An arginine on a helix of the target, an anti-sigma factor antagonist from Nitrospira, marks one side of the site discussed here. The target's N-terminal strand marks the other, and a nanobody addresses both through its CDR3 loop. All structures and effects on binding are presumably reasonable guesses from computation, and none has been measured.

Target sequence: MLTVEASPDGTTLTFKPVGRFDGKIYQEFQDAYQRSAEPTSHYMVDFGRIDYIDSSGLGMLLKLRERAGGSKTRVHLANCSSEIKKILRIANFHSLFTVA

Starting nanobody: QVQLQESGGGLVQPGGSLRLSCAASGLTFDDYSMGWFRQAPGKEREFVAMINFVGGITDYADSVKGRFTISRDNGKNTVYLQMDSLKPEDTAVYYCAASKYVLNGRNLYNFFDSWGQGTQVTVSS

Structure prediction before any mutation:
């Protein structure tokens, strides 16, 4: 299950996946961000319901960043658990994304 | 394959009412968000109403709030649009649409992946 949320001003598109952020969700997640008519000003990925991420998951985030124009300020990773933050830090993703 | 069939359109006088139905097949209806869109001649298709499959959350275009009501019957795989206090500017082809996503917000037209053929609604004296 993937929730897609548009901000009231239309500048932010938020994706809210559930469970594992791995190769099984890959096609659903890619299809979702490709459906935006143009890259929005900002993307958010809400990890509040995510308990696992692997190399496929990290790759999906890199592809979203590429679609957003390659800026750290255009893709926000929100509600990350301490374990997810640790994985992101090891992969040096805090230099590529805004992490909360 | 998902199929959506609208019905209930027709000619009605200003101030009148119509109820549109959309029968869905080829999907697990309970797992789909449903929406109504409309398109007047020479205009772009516009959002009318949406109902999510999680929590029954609804949203409406400002131009129809208080006059139109979306509902769904999961036992019949059908979504409805009750249209009251109809105005000439409501004249359009009305389309039923389905999305596999939980949707929140407007301007999510691109996230509907299945569409019906449309039913004409004409509001005229």
């Amino acid at each position: 299950m993937l929730t897609v949320e548009a901000s009231p001003d239309g500048t932010t598109l938020t994706f809210k996946p559930v469970g594992r952020f791995d190769g099984k969700i890959y096609q659903e997640f890619q299809d979702a961000y490709q459906r935006s008519a143009e890259p929005t000003s900002h993307y958010m990925v809400d990890f509040g319901r995510i308990d696992y991420i692997d190399s496929s998951g990290l790759g999906m985030l890199l592809k979203l960043r590429e679609r957003a124009g390659g800026s750290k300020t255009r893709v926000h990773l929100a509600n990350c658990s301490s374990e997810i933050k640790k994985i992101l830090r090891i992969a040096n993703f805090h230099s590529l994304f805004t992490v909360a | 394959q998902v199929q959506l069939q609208e019905s209930g359109g027709g000619l009605v006088q200003p101030g009148g009412s119509l109820r549109l139905s959309c029968a869905a097949s080829g999907l697990t209806f309970d797992d789909y968000s449903m929406g109504w869109f409309r398109q007047a001649p020479g205009k772009e298709r516009e959002f009318v109403a949406m109902i999510n499959f999680v929590g029954g959350i609804t949203d409406y275009a400002d131009s129809v709030k208080g006059r139109f009501t979306i509902s769904r019957d999961n036992g019949k795989n059908t979504v409805y649009l009750q249209m009251d206090s109809l105005k000439p500017e409501d004249t359009a082809v009305y389309y039923c649409a389905a999305s596999k996503y939980v949707l929140n917000g407007r301007n999510l037209y691109n996230f509907f992946d299945s569409w019906g053929q449309g039913t004409q609604v004409t509001v005229s004296s």

Numbering is sequential along each chain, not by an antibody scheme. At the start, binder V102 and N104 pair through their backbones with target L2, V4 and A6, while binder K100, Y101, N110, F111 and D113 gather around the arginine, R35. Swaps lie in CDR3 unless noted, and each variant is compared with the parent, the best design so far.

Round 1 makes F111Y, at a ring that rests against target V4, L13, A32 and R35. The variant ranks level with the parent and is not kept. The tyrosine gains a hydrogen bond to the A32 backbone but loses L13, and the two effects may cancel.

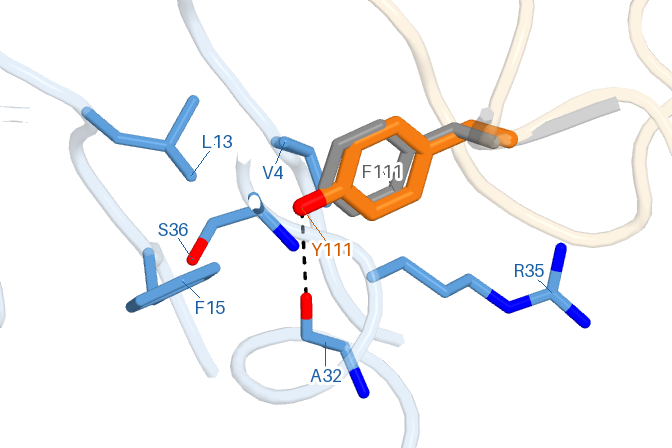
F111Y, with the old side chain in gray, the new one in orange, and target residues including V4, L13, A32 and R35 in blue. Each close-up shows one of several predicted models, with close polar atoms joined by dashes; some don't hold up in repeat predictions, and the text doesn't count them.

In round 2, D113T replaces an aspartate that forms a salt bridge with target R35. The swap is expected to hurt greatly. No reliable binding mode emerges, which could reflect the missing charge or the branched shape of threonine.

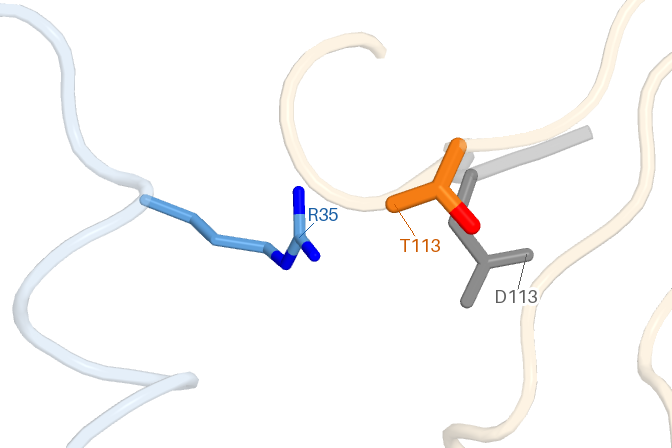
D113T beside target R35.

Round 3 tests Y101L, where the tyrosine lies against target L2, V4, A32 and R35. The variant ranks far lower, and its placement is uncertain. Leucine probably cannot span strand and helix as the broad aromatic ring does.

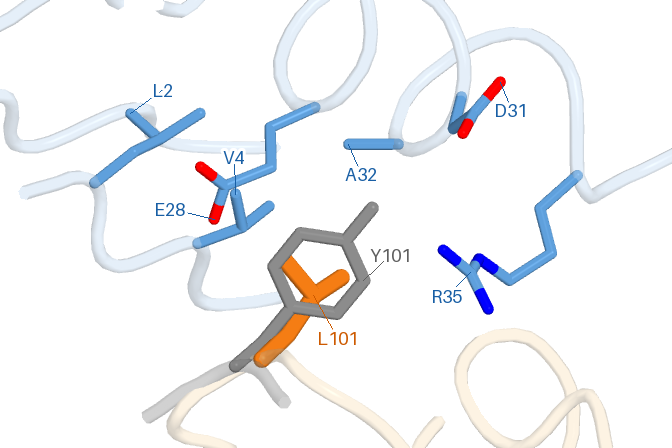
Y101L with target L2, V4, A32 and R35.

L108D, in round 4, changes a leucine that touches target A6. It underperforms severely in silico, with no dependable model of the complex. A carboxylate is plausibly a poor partner for the methyl group of alanine.

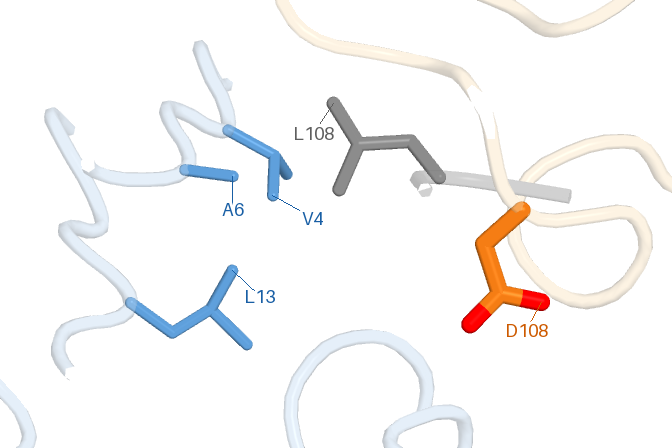
L108D, overlaid on the parent's pose, with target V4, A6 and L13.

Round 5 combines L108I/D113S, altering both the contact with target A6 and the salt bridge to target R35. The pair ranks far below the parent. Its position on the target is unresolved, and this round alone cannot assign the loss to either swap.

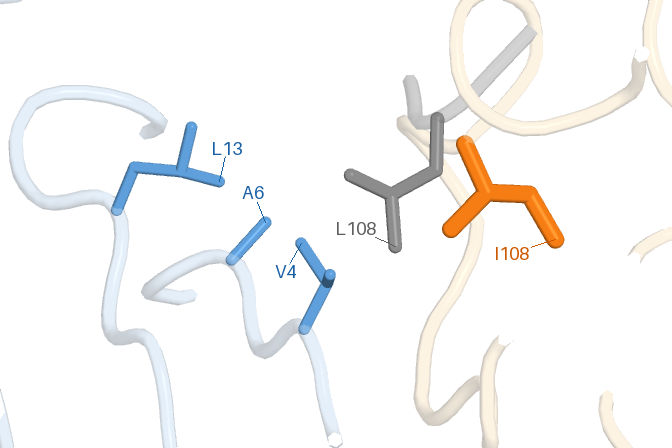
L108I, overlaid on the parent's pose, near target V4, A6 and L13.

Round 6 makes Y109E/F111Y. Y109 has no consistent contact with the target, while F111 meets target V4, L13, A32 and R35. The variant outperforms the parent in silico and replaces it. Y111 again trades L13 for a hydrogen bond to the A32 backbone, and binder Y101 gains one to the backbone of target E28. Since F111Y alone was neutral, the gain points to Y109E or to the combination. E109 makes no consistent contact either, so its role is unexplained.

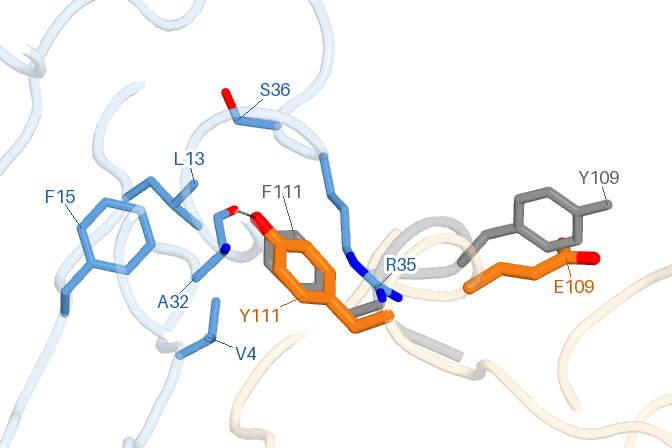
Y109E/F111Y with target V4, L13, A32 and R35.

Round 7 applies L108I alone, at the contact with target A6. The swap is expected to hurt badly, and the nanobody cannot be placed with confidence. Isoleucine matches leucine in size and is similarly hydrophobic, so the shape of the side chain seems to matter here.

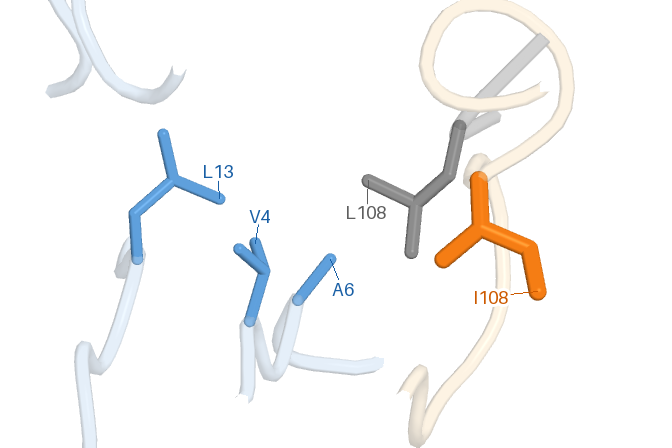
L108I with target V4, A6 and L13.

In round 8, N104K changes a residue whose backbone pairs with target V4 and A6 and whose side chain lies along target E5. The variant ranks higher and becomes the parent. The contacts are unchanged in this model, but a positive charge now sits beside the glutamate, a likely source of the gain.

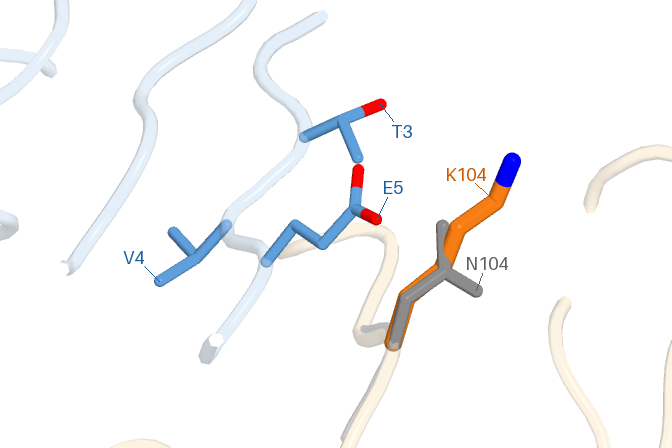
N104K with target T3, V4 and E5.

Round 9 tests D113S alone, at the salt bridge to target R35. It ranks about even, and the parent stays. Serine only grazes R35, but binder K100 no longer sits close to that like charge, and binder Y101 gains a hydrogen bond to target D31. These changes may compensate. The bridge thus appears dispensable in this parent, so the earlier threonine result may reflect side-chain shape or the different background.

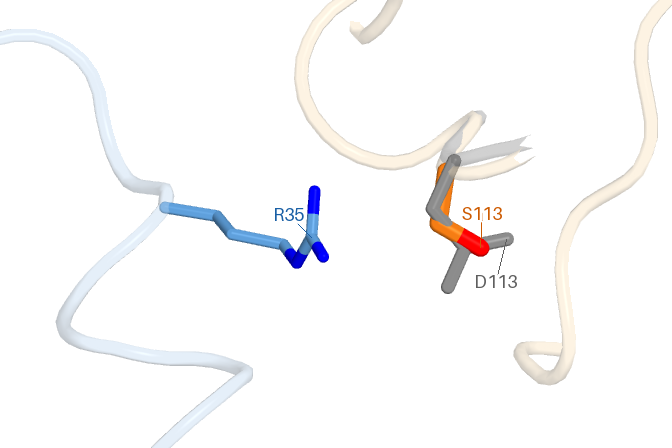
D113S beside target R35.

Round 10 introduces V102E/Y111W. V102 touches target M1 and T3 and pairs with the L2 and V4 backbone, while Y111 contacts target V4, A32 and R35. The variant underperforms in silico. E102 keeps the pairing and T3 but loses M1. W111 retains the hydrogen bond to the A32 backbone, and reaches target L13 and S36 at the expense of packing against A32. Either the new charge or the larger ring could be responsible.

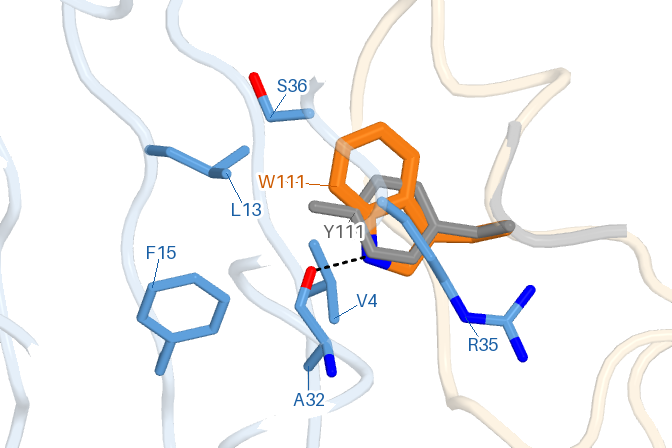
Y111W with target V4, L13, A32, R35 and S36.

L103G/L108F follows in round 11, changing a leucine that just brushes target V4 and the one that meets target A6. The pair ranks much lower and yields no trustworthy complex. Glycine may loosen the paired strand, or phenylalanine may fit poorly, and the effects cannot be separated.

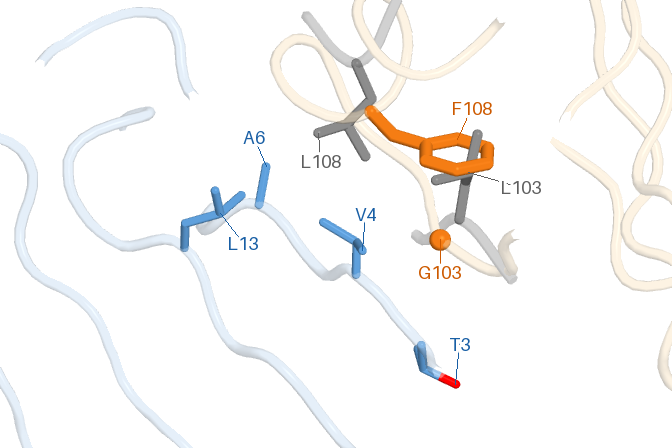
L103G/L108F, overlaid on the parent's pose, with target T3, V4, A6 and L13.

Round 12 makes V54I/L103W. V54, in CDR2, has only marginal contact with target M1, as L103 does with target V4. Together the swaps are expected to hurt considerably. The binding mode is uncertain, and although a bulky tryptophan could crowd the loop, neither swap is tested alone.

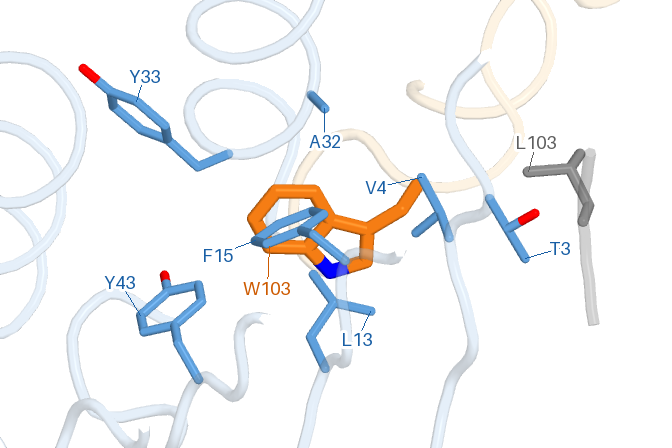
L103W, overlaid on the parent's pose, with target residues including V4, L13, F15 and A32.

In round 13, V102N replaces the valine that lies against target M1 and T3 and pairs with L2 and V4. The swap is expected to help and is carried forward. Asparagine gives up M1 but keeps the backbone pairing and adds a hydrogen bond to T3. A small, neutral amide seems well matched to the threonine hydroxyl.

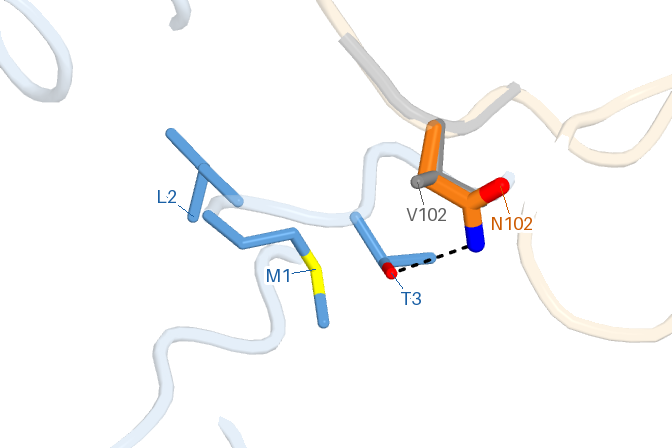
V102N with target M1, L2 and T3.

Round 14 changes the same position with N102F, replacing the side chain that hydrogen-bonds to target T3. The variant ranks far lower, with no settled placement. Phenylalanine cannot make that bond, but neither could the tolerated valine, so its bulk probably contributes.

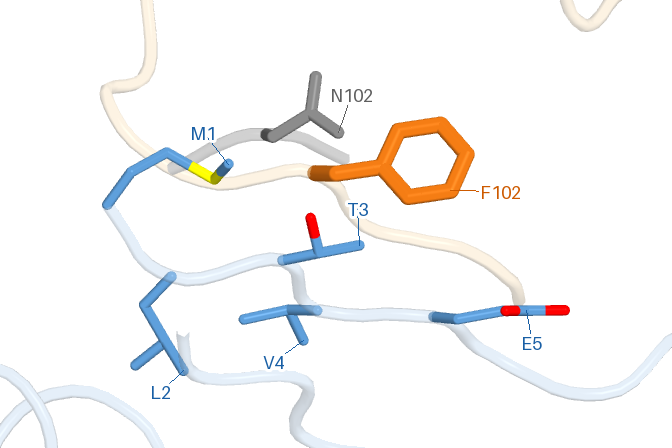
N102F, overlaid on the parent's pose, with target M1 through E5.

Round 15 tries L108Y at the contact with target A6. It underperforms by a wide margin in silico. The tyrosine holds no lasting contact with the target, although binder Y101 now leans against target E28. The ring apparently cannot occupy the space that leucine fills.

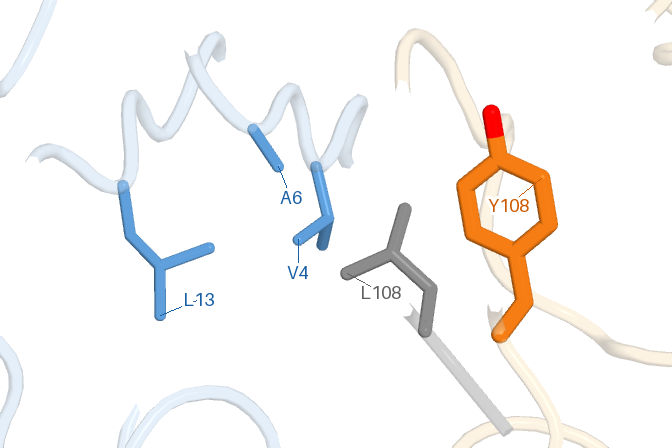
L108Y with target V4, A6 and L13.

Round 16 pairs N102S/R106I. N102 hydrogen-bonds to target T3 and to the L2 and V4 backbone, while R106 only skims target A6. The variant ranks far below the parent. Serine keeps the T3 and V4 bonds, and I106 remains peripheral, but the nanobody shifts, the L2 pairing disappears, and binder Y101 loses a hydrogen bond to the backbone of target A32. The shift may explain the drop, though either swap could cause it.

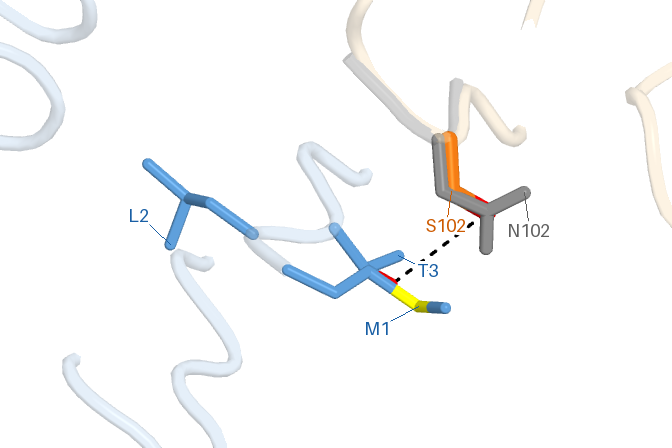
N102S with target M1, L2 and T3.

K104R, in round 17, replaces a lysine that pairs with the backbone of target V4 and A6 and, in the current parent, forms a salt bridge with target E5. The ranking is essentially unchanged, and lysine is retained. Arginine preserves the pairing and lies along E5 without the bridge, suggesting that a nearby positive charge is enough.

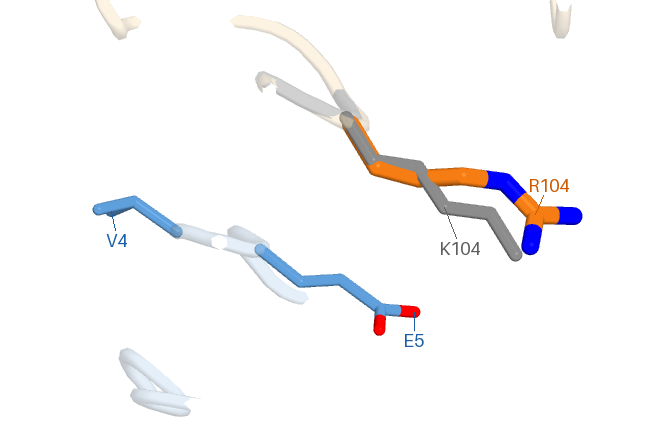
K104R with target V4 and E5.

Round 18 makes Y101L/L108S. Y101 contacts target L2, V4, A32 and R35 and hydrogen-bonds to the E28 and A32 backbone, while L108 touches target A6. The pair is expected to hurt severely, and no reliable complex is obtained. This agrees with the earlier losses at each position, without showing what serine does alone.

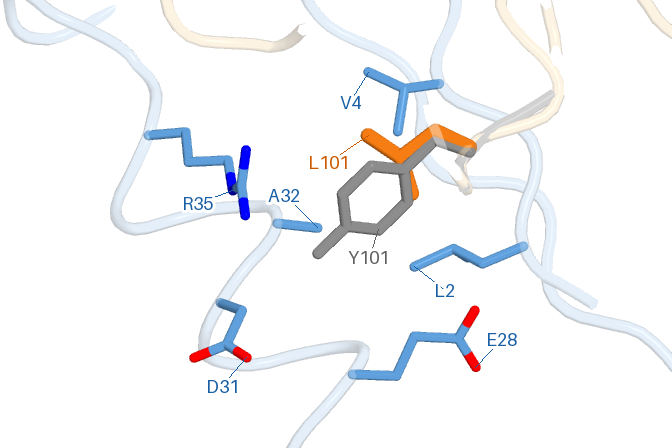
Y101L, overlaid on the parent's pose, with target L2, V4, E28, A32 and R35.

In round 19, L103D changes the leucine that lightly touches target V4. The variant ranks much lower and cannot be placed with any certainty. So slight a contact does not explain the result. Leucine may support the shape of the loop, or aspartate may be unwelcome near the hydrophobic V4.

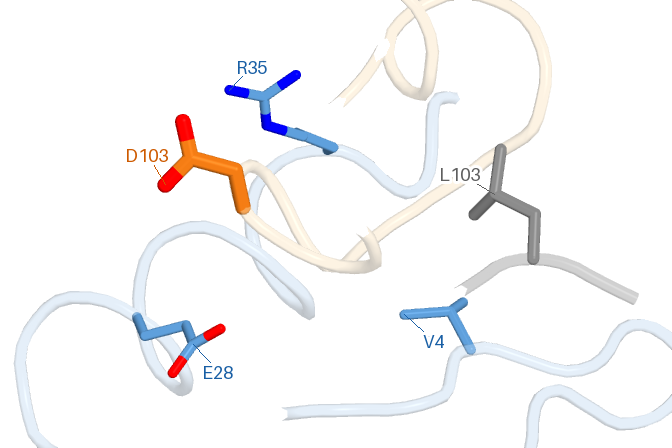
L103D, overlaid on the parent's pose, with target V4, E28 and R35.

The best design is the parent established in round 13, carrying V102N/N104K/Y109E/F111Y. It ranks far higher than the starting nanobody, and its interface is predicted with confidence.

Final nanobody: QVQLQESGGGLVQPGGSLRLSCAASGLTFDDYSMGWFRQAPGKEREFVAMINFVGGITDYADSVKGRFTISRDNGKNTVYLQMDSLKPEDTAVYYCAASKYNLKGRNLENYFDSWGQGTQVTVSS

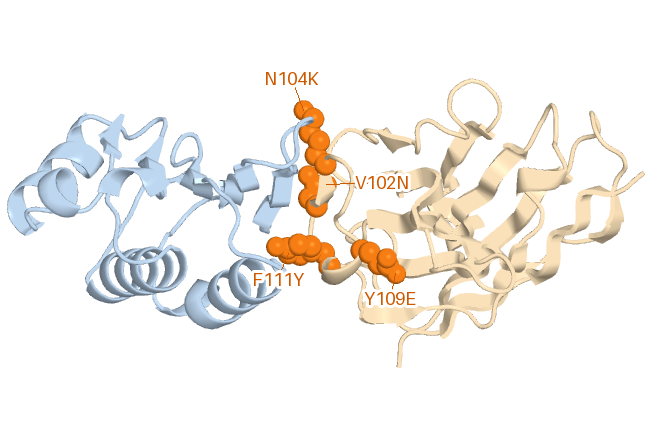
The final complex, with the target in pale blue, the binder in pale orange, and side chains that differ from the start as orange spheres.

For this target, the predictions favor a CDR3 that pairs with the N-terminal strand through the backbones of positions 102 and 104. Position 102 does best with asparagine, facing target T3, and position 104 with lysine or arginine, beside target E5. Tyrosine at 101 links the strand to the helix around target A32 and R35. Position 111 accepts phenylalanine or tyrosine, and the favored design combines tyrosine there with glutamate at 109, whose contribution remains unexplained. Binder F53 and V54 cover target M1, and binder N110 hydrogen-bonds with target R35, though none of these is tested alone.

The predictions also favor keeping leucine at 103 and 108. Their contacts are modest, yet every variant altering either ranks far lower, even with isoleucine at 108. Position 113 takes aspartate or, in a later parent, serine. Other swaps to avoid are leucine at 101, phenylalanine at 102 and, at least in the starting background, threonine at 113.